Side-chain edits in an antibody Fv directed at a DUF3572 domain-containing protein

Target, a DUF3572 domain-containing protein from Hyphomicrobiales: MPKDENSNMQAESIAISALAFIAGDAELLPRFLAITGIEAASIRQAAREPGFLAGVLDFLLAHEPSLMRFASETGTDPASVAEARRRLPNGDDRFEAST

Starting Fv, heavy chain (HC) and light chain (LC): VH: EVQLVQSGAEVKKPGASVKVSCKASGYNIYFFIIHWVRQAPGQGLEWIGGINPVNGKTIYRRKFQGRVTMTADTSTSTVYMELSSLRSEDTAVYYCARMTYAGFAYWGQGTLVTVSS VL: DVQVTQSPSSLSASVGDRVTITCRSSQSVATEVGTNFLSWYLHKPGKAPQLLIYEASNRASGVPDRFSGSGSGTDFTLTISSLQPEDFATYYCMQYLQLPFTFGQGTKVEIK

The two are predicted to dock like this:
Amino acid sequence: MPKDENSNMQAESIAISALAFIAGDAELLPRFLAITGIEAASIRQAAREPGFLAGVLDFLLAHEPSLMRFASETGTDPASVAEARRRLPNGDDRFEAST
Amino acid sequence: EVQLVQSGAEVKKPGASVKVSCKASGYNIYFFIIHWVRQAPGQGLEWIGGINPVNGKTIYRRKFQGRVTMTADTSTSTVYMELSSLRSEDTAVYYCARMTYAGFAYWGQGTLVTVSS
Amino acid sequence: DVQVTQSPSSLSASVGDRVTITCRSSQSVATEVGTNFLSWYLHKPGKAPQLLIYEASNRASGVPDRFSGSGSGTDFTLTISSLQPEDFATYYCMQYLQLPFTFGQGTKVEIK
Repeated sequence: MPKDENSNMQAESIAISALAFIAGDAELLPRFLAITGIEAASIRQAAREPGFLAGVLDFLLAHEPSLMRFASETGTDPASVAEARRRLPNGDDRFEAST
Repeated sequence: EVQLVQSGAEVKKPGASVKVSCKASGYNIYFFIIHWVRQAPGQGLEWIGGINPVNGKTIYRRKFQGRVTMTADTSTSTVYMELSSLRSEDTAVYYCARMTYAGFAYWGQGTLVTVSS
Repeated sequence: DVQVTQSPSSLSASVGDRVTITCRSSQSVATEVGTNFLSWYLHKPGKAPQLLIYEASNRASGVPDRFSGSGSGTDFTLTISSLQPEDFATYYCMQYLQLPFTFGQGTKVEIK
């Protein structure tokens, strides 16, 4: 079984869970929209862009209090969030691997 | 590491335009807004506006609306700020900065734009 | 627009001194759950500003623990517990609750 495909699906699952966490939070959601410039009505369309999920995790990883609350509420440890970020397309790994 | 590298100093006459570039290198997430902030001599910092480099959407401070245009070229990881109809009071150091949840965590080195007759 | 006012506009201090700088906003920069969208920056001539404190009290990555922030609503304080030679600079607060983002006028910290 290809290790990268299963890990990428797990990474996408973590990022989708992070998006749901952000979207359900009265402070995180407005902040996410302000930082990204995404309009609330456009979130579903933006979520189809290749780099969107990596960006969701970058947002969460940049704010340790929210990362820790996400980890506590979902049972996802912070190291798994960081690993998921590295595996997602349009992240640092994809950027460097373009050579 | 994450760096924002700006184009060099510019000297312009009143009424001209200037275009300043800001190239992201190292660590990059194309989804965060890049903002522009300036400091005129003897003045504090002043926010100008921002652009999402991936989709090109912009937001401008009202006093610059109509004179400022921000654009992005994601293939080169570069954003641009163009300010037109320059006046002497537009003389300033112009910074690009990347907003994170923690605020403006990454800054370019600054570009001095001098407007003089 | 949210106006942001710092005081003092300048101060003189010696290495090892405790320094405090205040920042006041014309309206609250707190969300309804109490998060304060107020940040502090250090700025030296010829260099880019450096983020020190975000959300009023959180130190940014790599910022020494001699820097601390406090306050809520409209009144905020940056404290440097023991001033070091590299801390002589101009300090700015900024509100980022709503657009336009607005900075204080700055506080210049000079060697005595």

The site was largely helical. It combined nonpolar target residues, including L28, I35, I38, F52 and F59, with polar ones such as E27, R31 and H63. In the starting design, the HC loops covered the nonpolar group while the LC faced the polar one. All structures and outcomes here were computed, and none was measured. Numbering is sequential along each chain and follows no antibody scheme. Each design was made from, and compared with, the best design so far, called the baseline.

The first design carried LC Y96W, at a CDR-L3 tyrosine that lay against target R31. The edit was predicted to weaken the interaction. The variant could not be placed reliably on the target, so crowding by the larger indole ring was only a possible explanation.

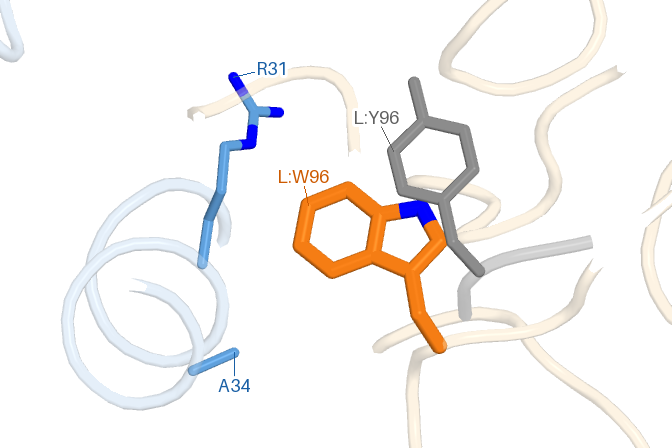
LC Y96W near target R31 and A34, with the old side chain in gray, the new one in orange and target residues in blue. The close-ups each come from a single predicted structure, whose polar contacts are dashed; some don't hold up in repeat predictions, and the text doesn't count them.

LC E55H replaced a CDR-L2 glutamate that touched target H63 and hydrogen-bonded to it. This design was expected to associate less readily than the baseline. Its binding geometry was uncertain, but histidine may have been a poor substitute for a negatively charged hydrogen-bond acceptor.

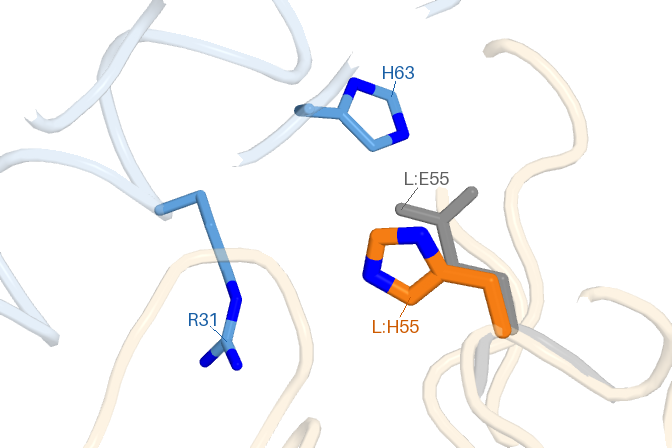
LC E55H, laid onto the earlier design's pose, near target R31 and H63.

The next design combined LC E55H with HC N52L, at a CDR-H2 asparagine that had no steady target contact. Set against the baseline, its computed binding was inferior. No dependable pose emerged, and because LC E55H had been unfavorable alone, the leucine's effect was unclear.

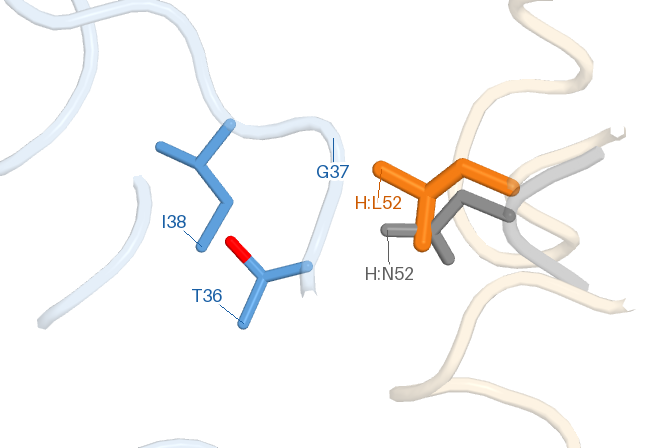
HC N52L, laid onto the earlier design's pose, near target T36, G37 and I38.

LC T31D put a carboxylate where a CDR-L1 threonine had hydrogen-bonded to target E27. It made for a better predicted binder and became the baseline. The aspartate had no steady partner, LC T35 lost its hydrogen bond to target E27, and LC Y96 stopped packing against target R31, while HC N28 gained contact with target G91. These changes did not readily explain the improvement.

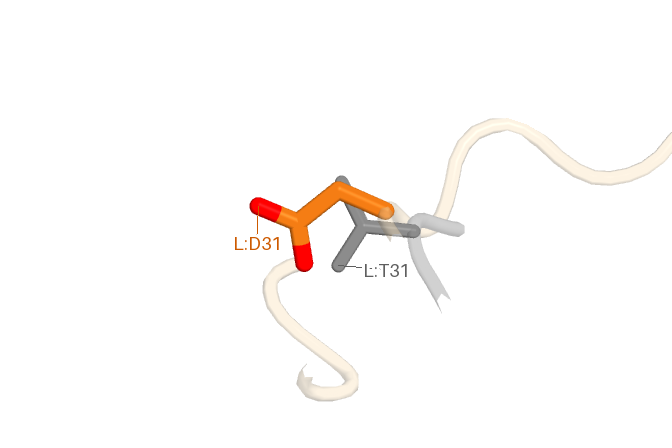
LC T31D, with the old binder laid onto the new pose and no target residue close enough to draw.

HC F31N and HC F32L together removed adjacent aromatic rings from CDR-H1. The former ring had contacted target I38, A46, E49, G51 and F52, and the latter target I35, T36, G55 and D58. Relative to the baseline, predicted binding was far worse. The model settled on no reliable arrangement. Lost nonpolar packing was a plausible cause, although this design could not apportion it between the edits.

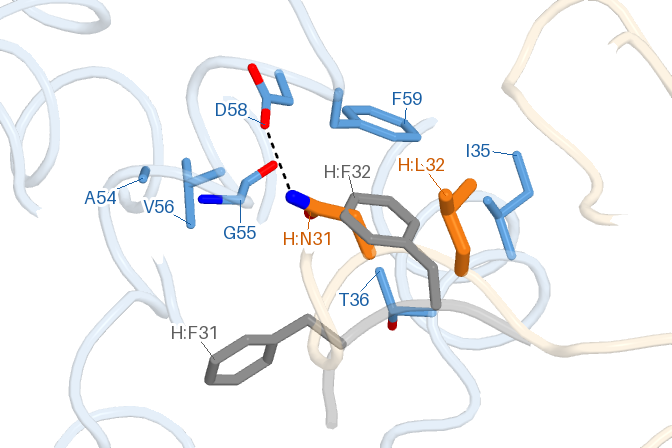
HC F31N and HC F32L near target I35, T36, G55, V56, D58 and F59.

HC Y27K changed a CDR-H1 tyrosine that only grazed target D58, N90 and D92. With this edit, the modelled interaction was severely undermined. The lysine's contacts could not be assigned. The tyrosine's light contacts hardly accounted for so large an effect, so its ring may instead have supported the loop's shape.

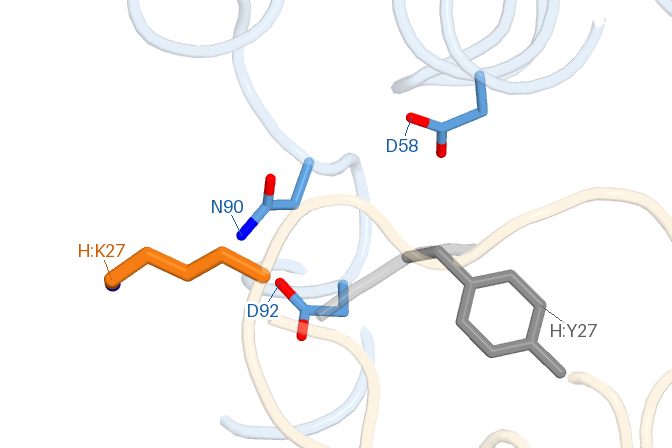
HC Y27K, laid onto the earlier design's pose, near target D58, N90 and D92.

HC F31S replaced only the phenylalanine that lay against target I38, F52 and nearby residues. It was predicted to weaken the interaction greatly. No trustworthy pose was obtained, but a small hydroxyl side chain probably could not cover the nonpolar surface that the ring had covered.

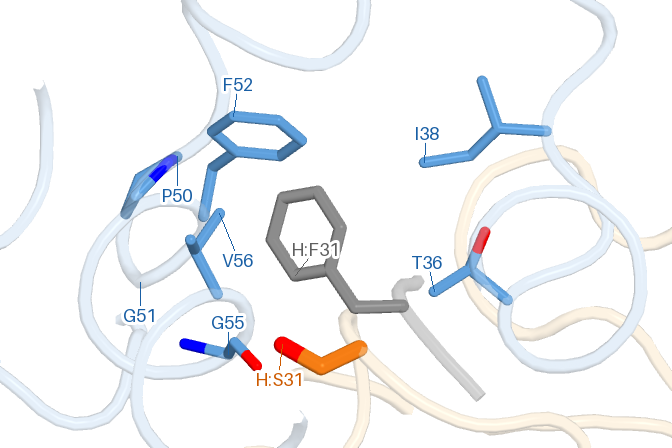
HC F31S near target T36, I38, F52, G55 and V56.

HC V54R lengthened a CDR-H2 residue that had made no consistent target contact. The variant was expected to associate more readily than the baseline, and the edit was carried forward. The arginine rested against target A46, which HC Y30 ceased to contact. Its reach probably helped, and its positive charge may have suited nearby target E49.

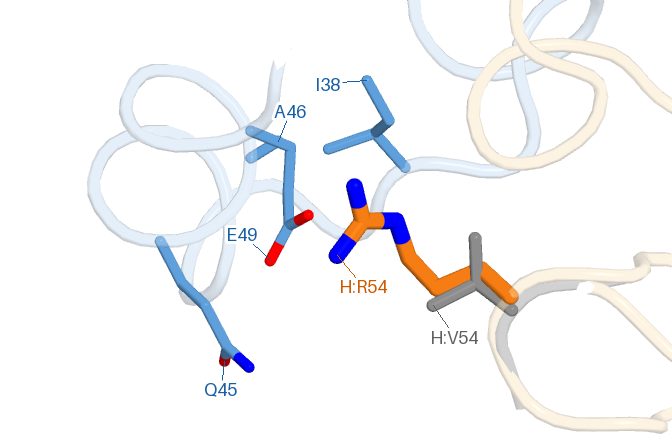
HC V54R near target I38, Q45, A46 and E49.

HC Y101L altered the CDR-H3 tyrosine seated among target L28, R31, I35, F59 and H63. Compared with the baseline, its computed binding was superior, and it became the new baseline. The leucine kept all those partners except target L28. Elsewhere, HC F31 gained packing with target F32 and T36, HC N28 switched its hydrogen bond from the backbone of target P50 to that of target N90, and HC G26 lost backbone hydrogen bonds to target R85 and D92. The smaller aliphatic side chain may have let the HC loops settle more favorably.

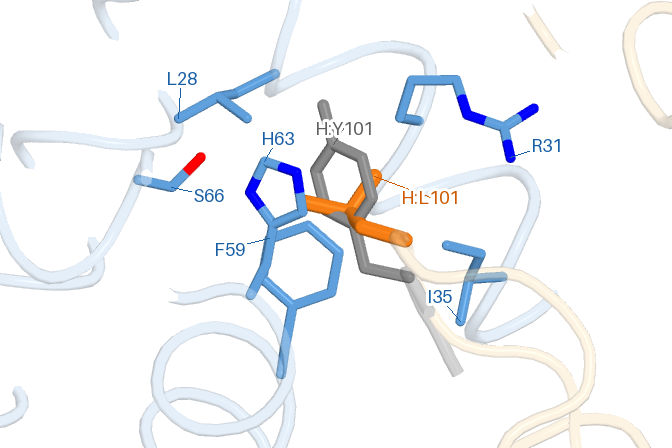
HC Y101L among target L28, R31, I35, F59 and H63.

HC I33F enlarged a CDR-H1 residue that lay against target T36 and G37 and shared a backbone-to-backbone hydrogen bond with target I35. It made for a far worse predicted binder. The phenylalanine merely brushed target A34 through G37, and the backbone bond disappeared, as did hydrogen bonds from HC N52 to target G37 and from HC N28 to target N90. Despite some new contacts elsewhere in CDR-H1, the ring probably held the two backbones apart.

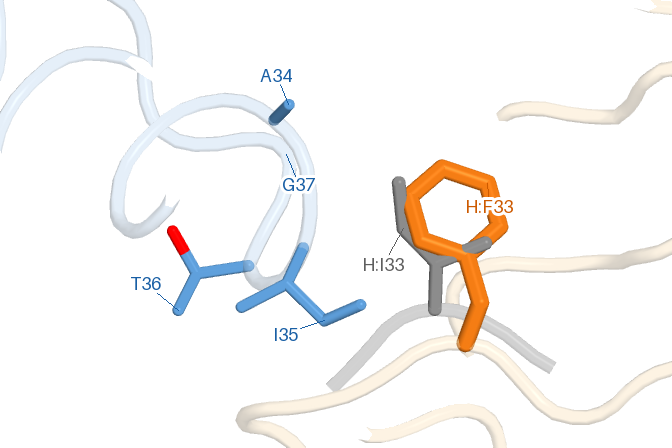
HC I33F beside target A34, I35, T36 and G37.

HC G26V and HC F31Q came together. The glycine had lightly touched target R85 and N90, while the phenylalanine now sat among target F32, T36, F52, G55 and V56. The prediction was far worse than for the baseline. The valine remained marginal, and the glutamine hydrogen-bonded to target E49 but kept only target F52 as a packing partner. HC F32 also lost target I35 and D58. Loss of the ring was a likely cause, given HC F31S, but the valine was never tested alone.

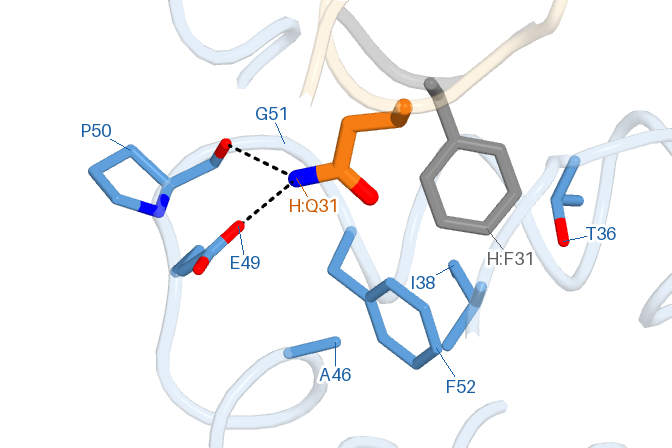
HC F31Q near target T36, I38, E49 and F52.

HC P53L replaced a CDR-H2 proline with no persistent target contact. Owing to this edit, the modelled interaction was greatly undermined. The leucine likewise found no partner. HC Y30 gained target F52, but HC F32 lost target I35 and D58, and HC N28 lost its bond to target N90. The effect was presumably indirect, with proline's rigidity helping to position the neighboring loops.

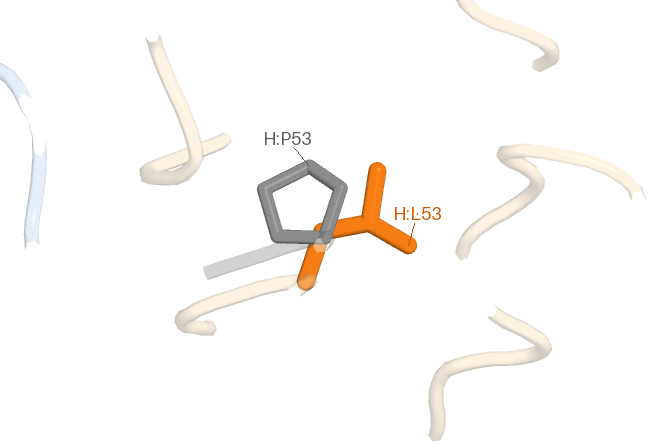
HC P53L, with no target residue close enough to draw.

LC D31T restored the starting threonine in place of an aspartate that now sat close to the like-charged target E27. The edit was predicted to strengthen the interaction and was retained. The threonine touched and hydrogen-bonded to target E27, and HC F31 regained target I38. Relief of charge repulsion probably contributed. Since the opposite edit had been favored earlier, the preference appeared to depend on the intervening HC edits.

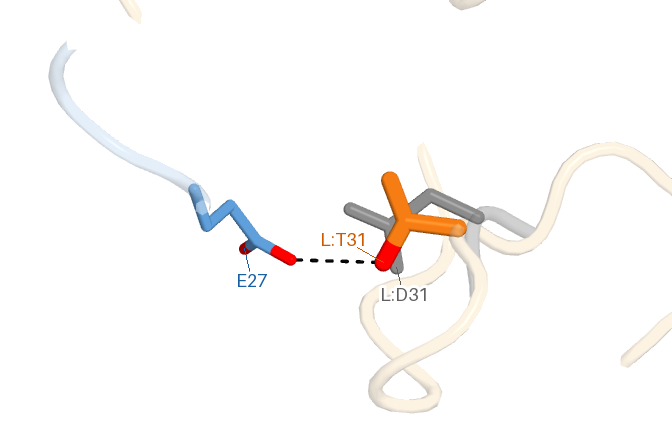
LC D31T beside target E27.

HC A102S added a hydroxyl to a CDR-H3 alanine that skimmed target A62 and H63. The variant was expected to associate about as readily as the baseline, which was kept. The serine hydrogen-bonded to the backbone of target A62, perhaps only repaying the cost of removing water from the hydroxyl.

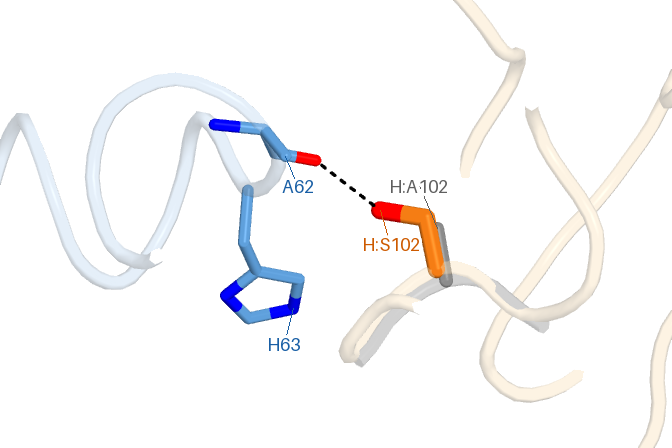
HC A102S beside target A62 and H63.

HC T100L replaced a CDR-H3 threonine that rested on target A62. Set against the baseline, its computed binding was far inferior. The leucine still contacted target A62, but the pose shifted, and both HC F31 and HC R54 lost target I38. The extra bulk may have displaced the Fv.

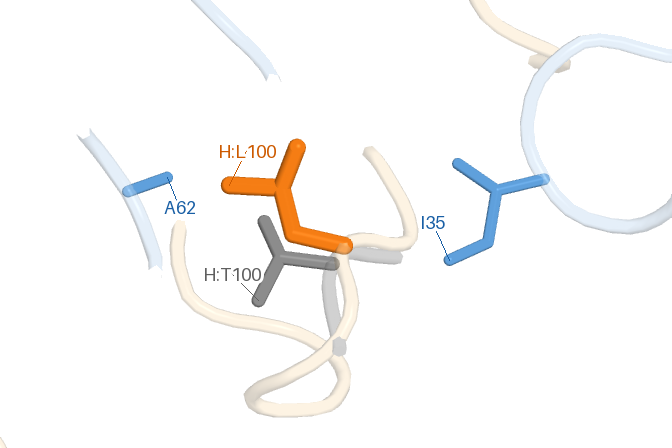
HC T100L near target I35 and A62.

LC F37L and LC Y96N jointly changed two neighbors of target R31. The phenylalanine had packed against it, and the tyrosine had engaged it through a backbone hydrogen bond. The pair made for a better predicted binder, and both edits were kept. LC L37 still touched target R31, whereas LC N96 had no steady contact. HC M99 gained target I35, and HC L101 gained target L28 and a backbone hydrogen bond with target R31. The smaller side chains may have made room for CDR-H3, though neither edit could be credited alone.

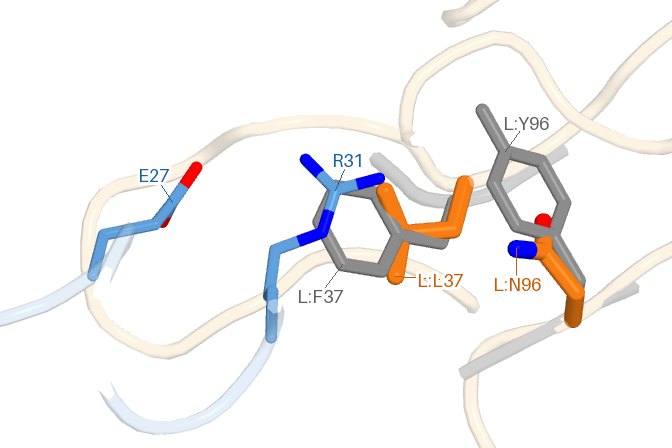
LC F37L and LC Y96N near target E27 and R31.

HC I33P replaced the isoleucine that contacted target I35, T36 and G37 and hydrogen-bonded to the backbone of target I35. Relative to the baseline, predicted binding was worse. The proline touched only target T36, and HC L101 lost target L28. Proline lacks an amide hydrogen and constrains the chain, which probably explained the missing backbone bond.

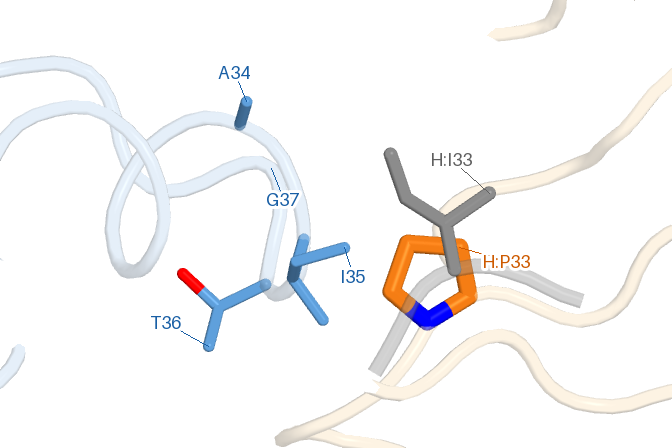
HC I33P beside target A34, I35, T36 and G37.

The best design overall carried HC V54R, HC Y101L, LC F37L and LC Y96N, with LC position 31 back at threonine. It was predicted to bind far better than the start, and its interface was modelled with confidence.

Final Fv: VH: EVQLVQSGAEVKKPGASVKVSCKASGYNIYFFIIHWVRQAPGQGLEWIGGINPRNGKTIYRRKFQGRVTMTADTSTSTVYMELSSLRSEDTAVYYCARMTLAGFAYWGQGTLVTVSS VL: DVQVTQSPSSLSASVGDRVTITCRSSQSVATEVGTNLLSWYLHKPGKAPQLLIYEASNRASGVPDRFSGSGSGTDFTLTISSLQPEDFATYYCMQNLQLPFTFGQGTKVEIK

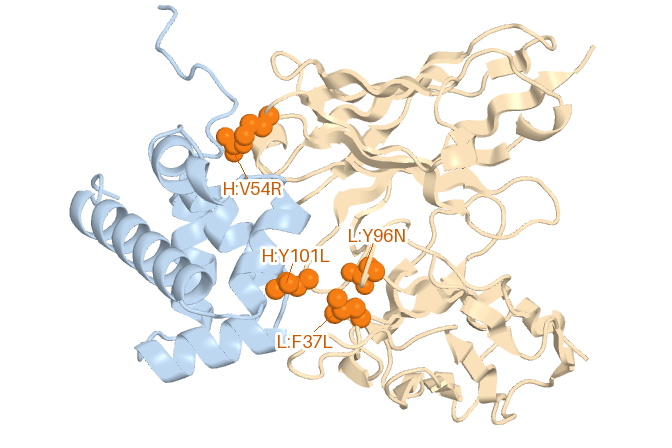
The whole final complex, with the target in pale blue, the binder in pale orange and side chains that differ from the start as orange spheres.

Taken together, the predictions favored a closely fitted nonpolar core supplied by CDR-H1 and CDR-H3. Phenylalanine was preferred at HC 31, against target F32, I38, F52 and V56, with HC F32 alongside on target I35 and F59. Isoleucine at HC 33 preserved the backbone bond to target I35, which both replacements lost. Leucine was preferred to tyrosine at HC 101, and compact threonine to leucine at HC 100.

Around this core, the predictions favored complementary polar groups. In the final model, HC R54, HC K57 and LC E55 formed salt bridges with target E49, E39 and R31, respectively. LC E55 also hydrogen-bonded to target H63, and LC T31 and LC T35 to target E27. Smaller residues at LC 37 and 96 were favored as a pair. The predictions argued against polar residues at HC 31, added bulk at HC 33, HC 100 or LC 96, histidine at LC 55, and an acid at LC 31 when it lay close to target E27. They also favored keeping HC Y27 and HC P53, despite their having little or no direct contact with the target.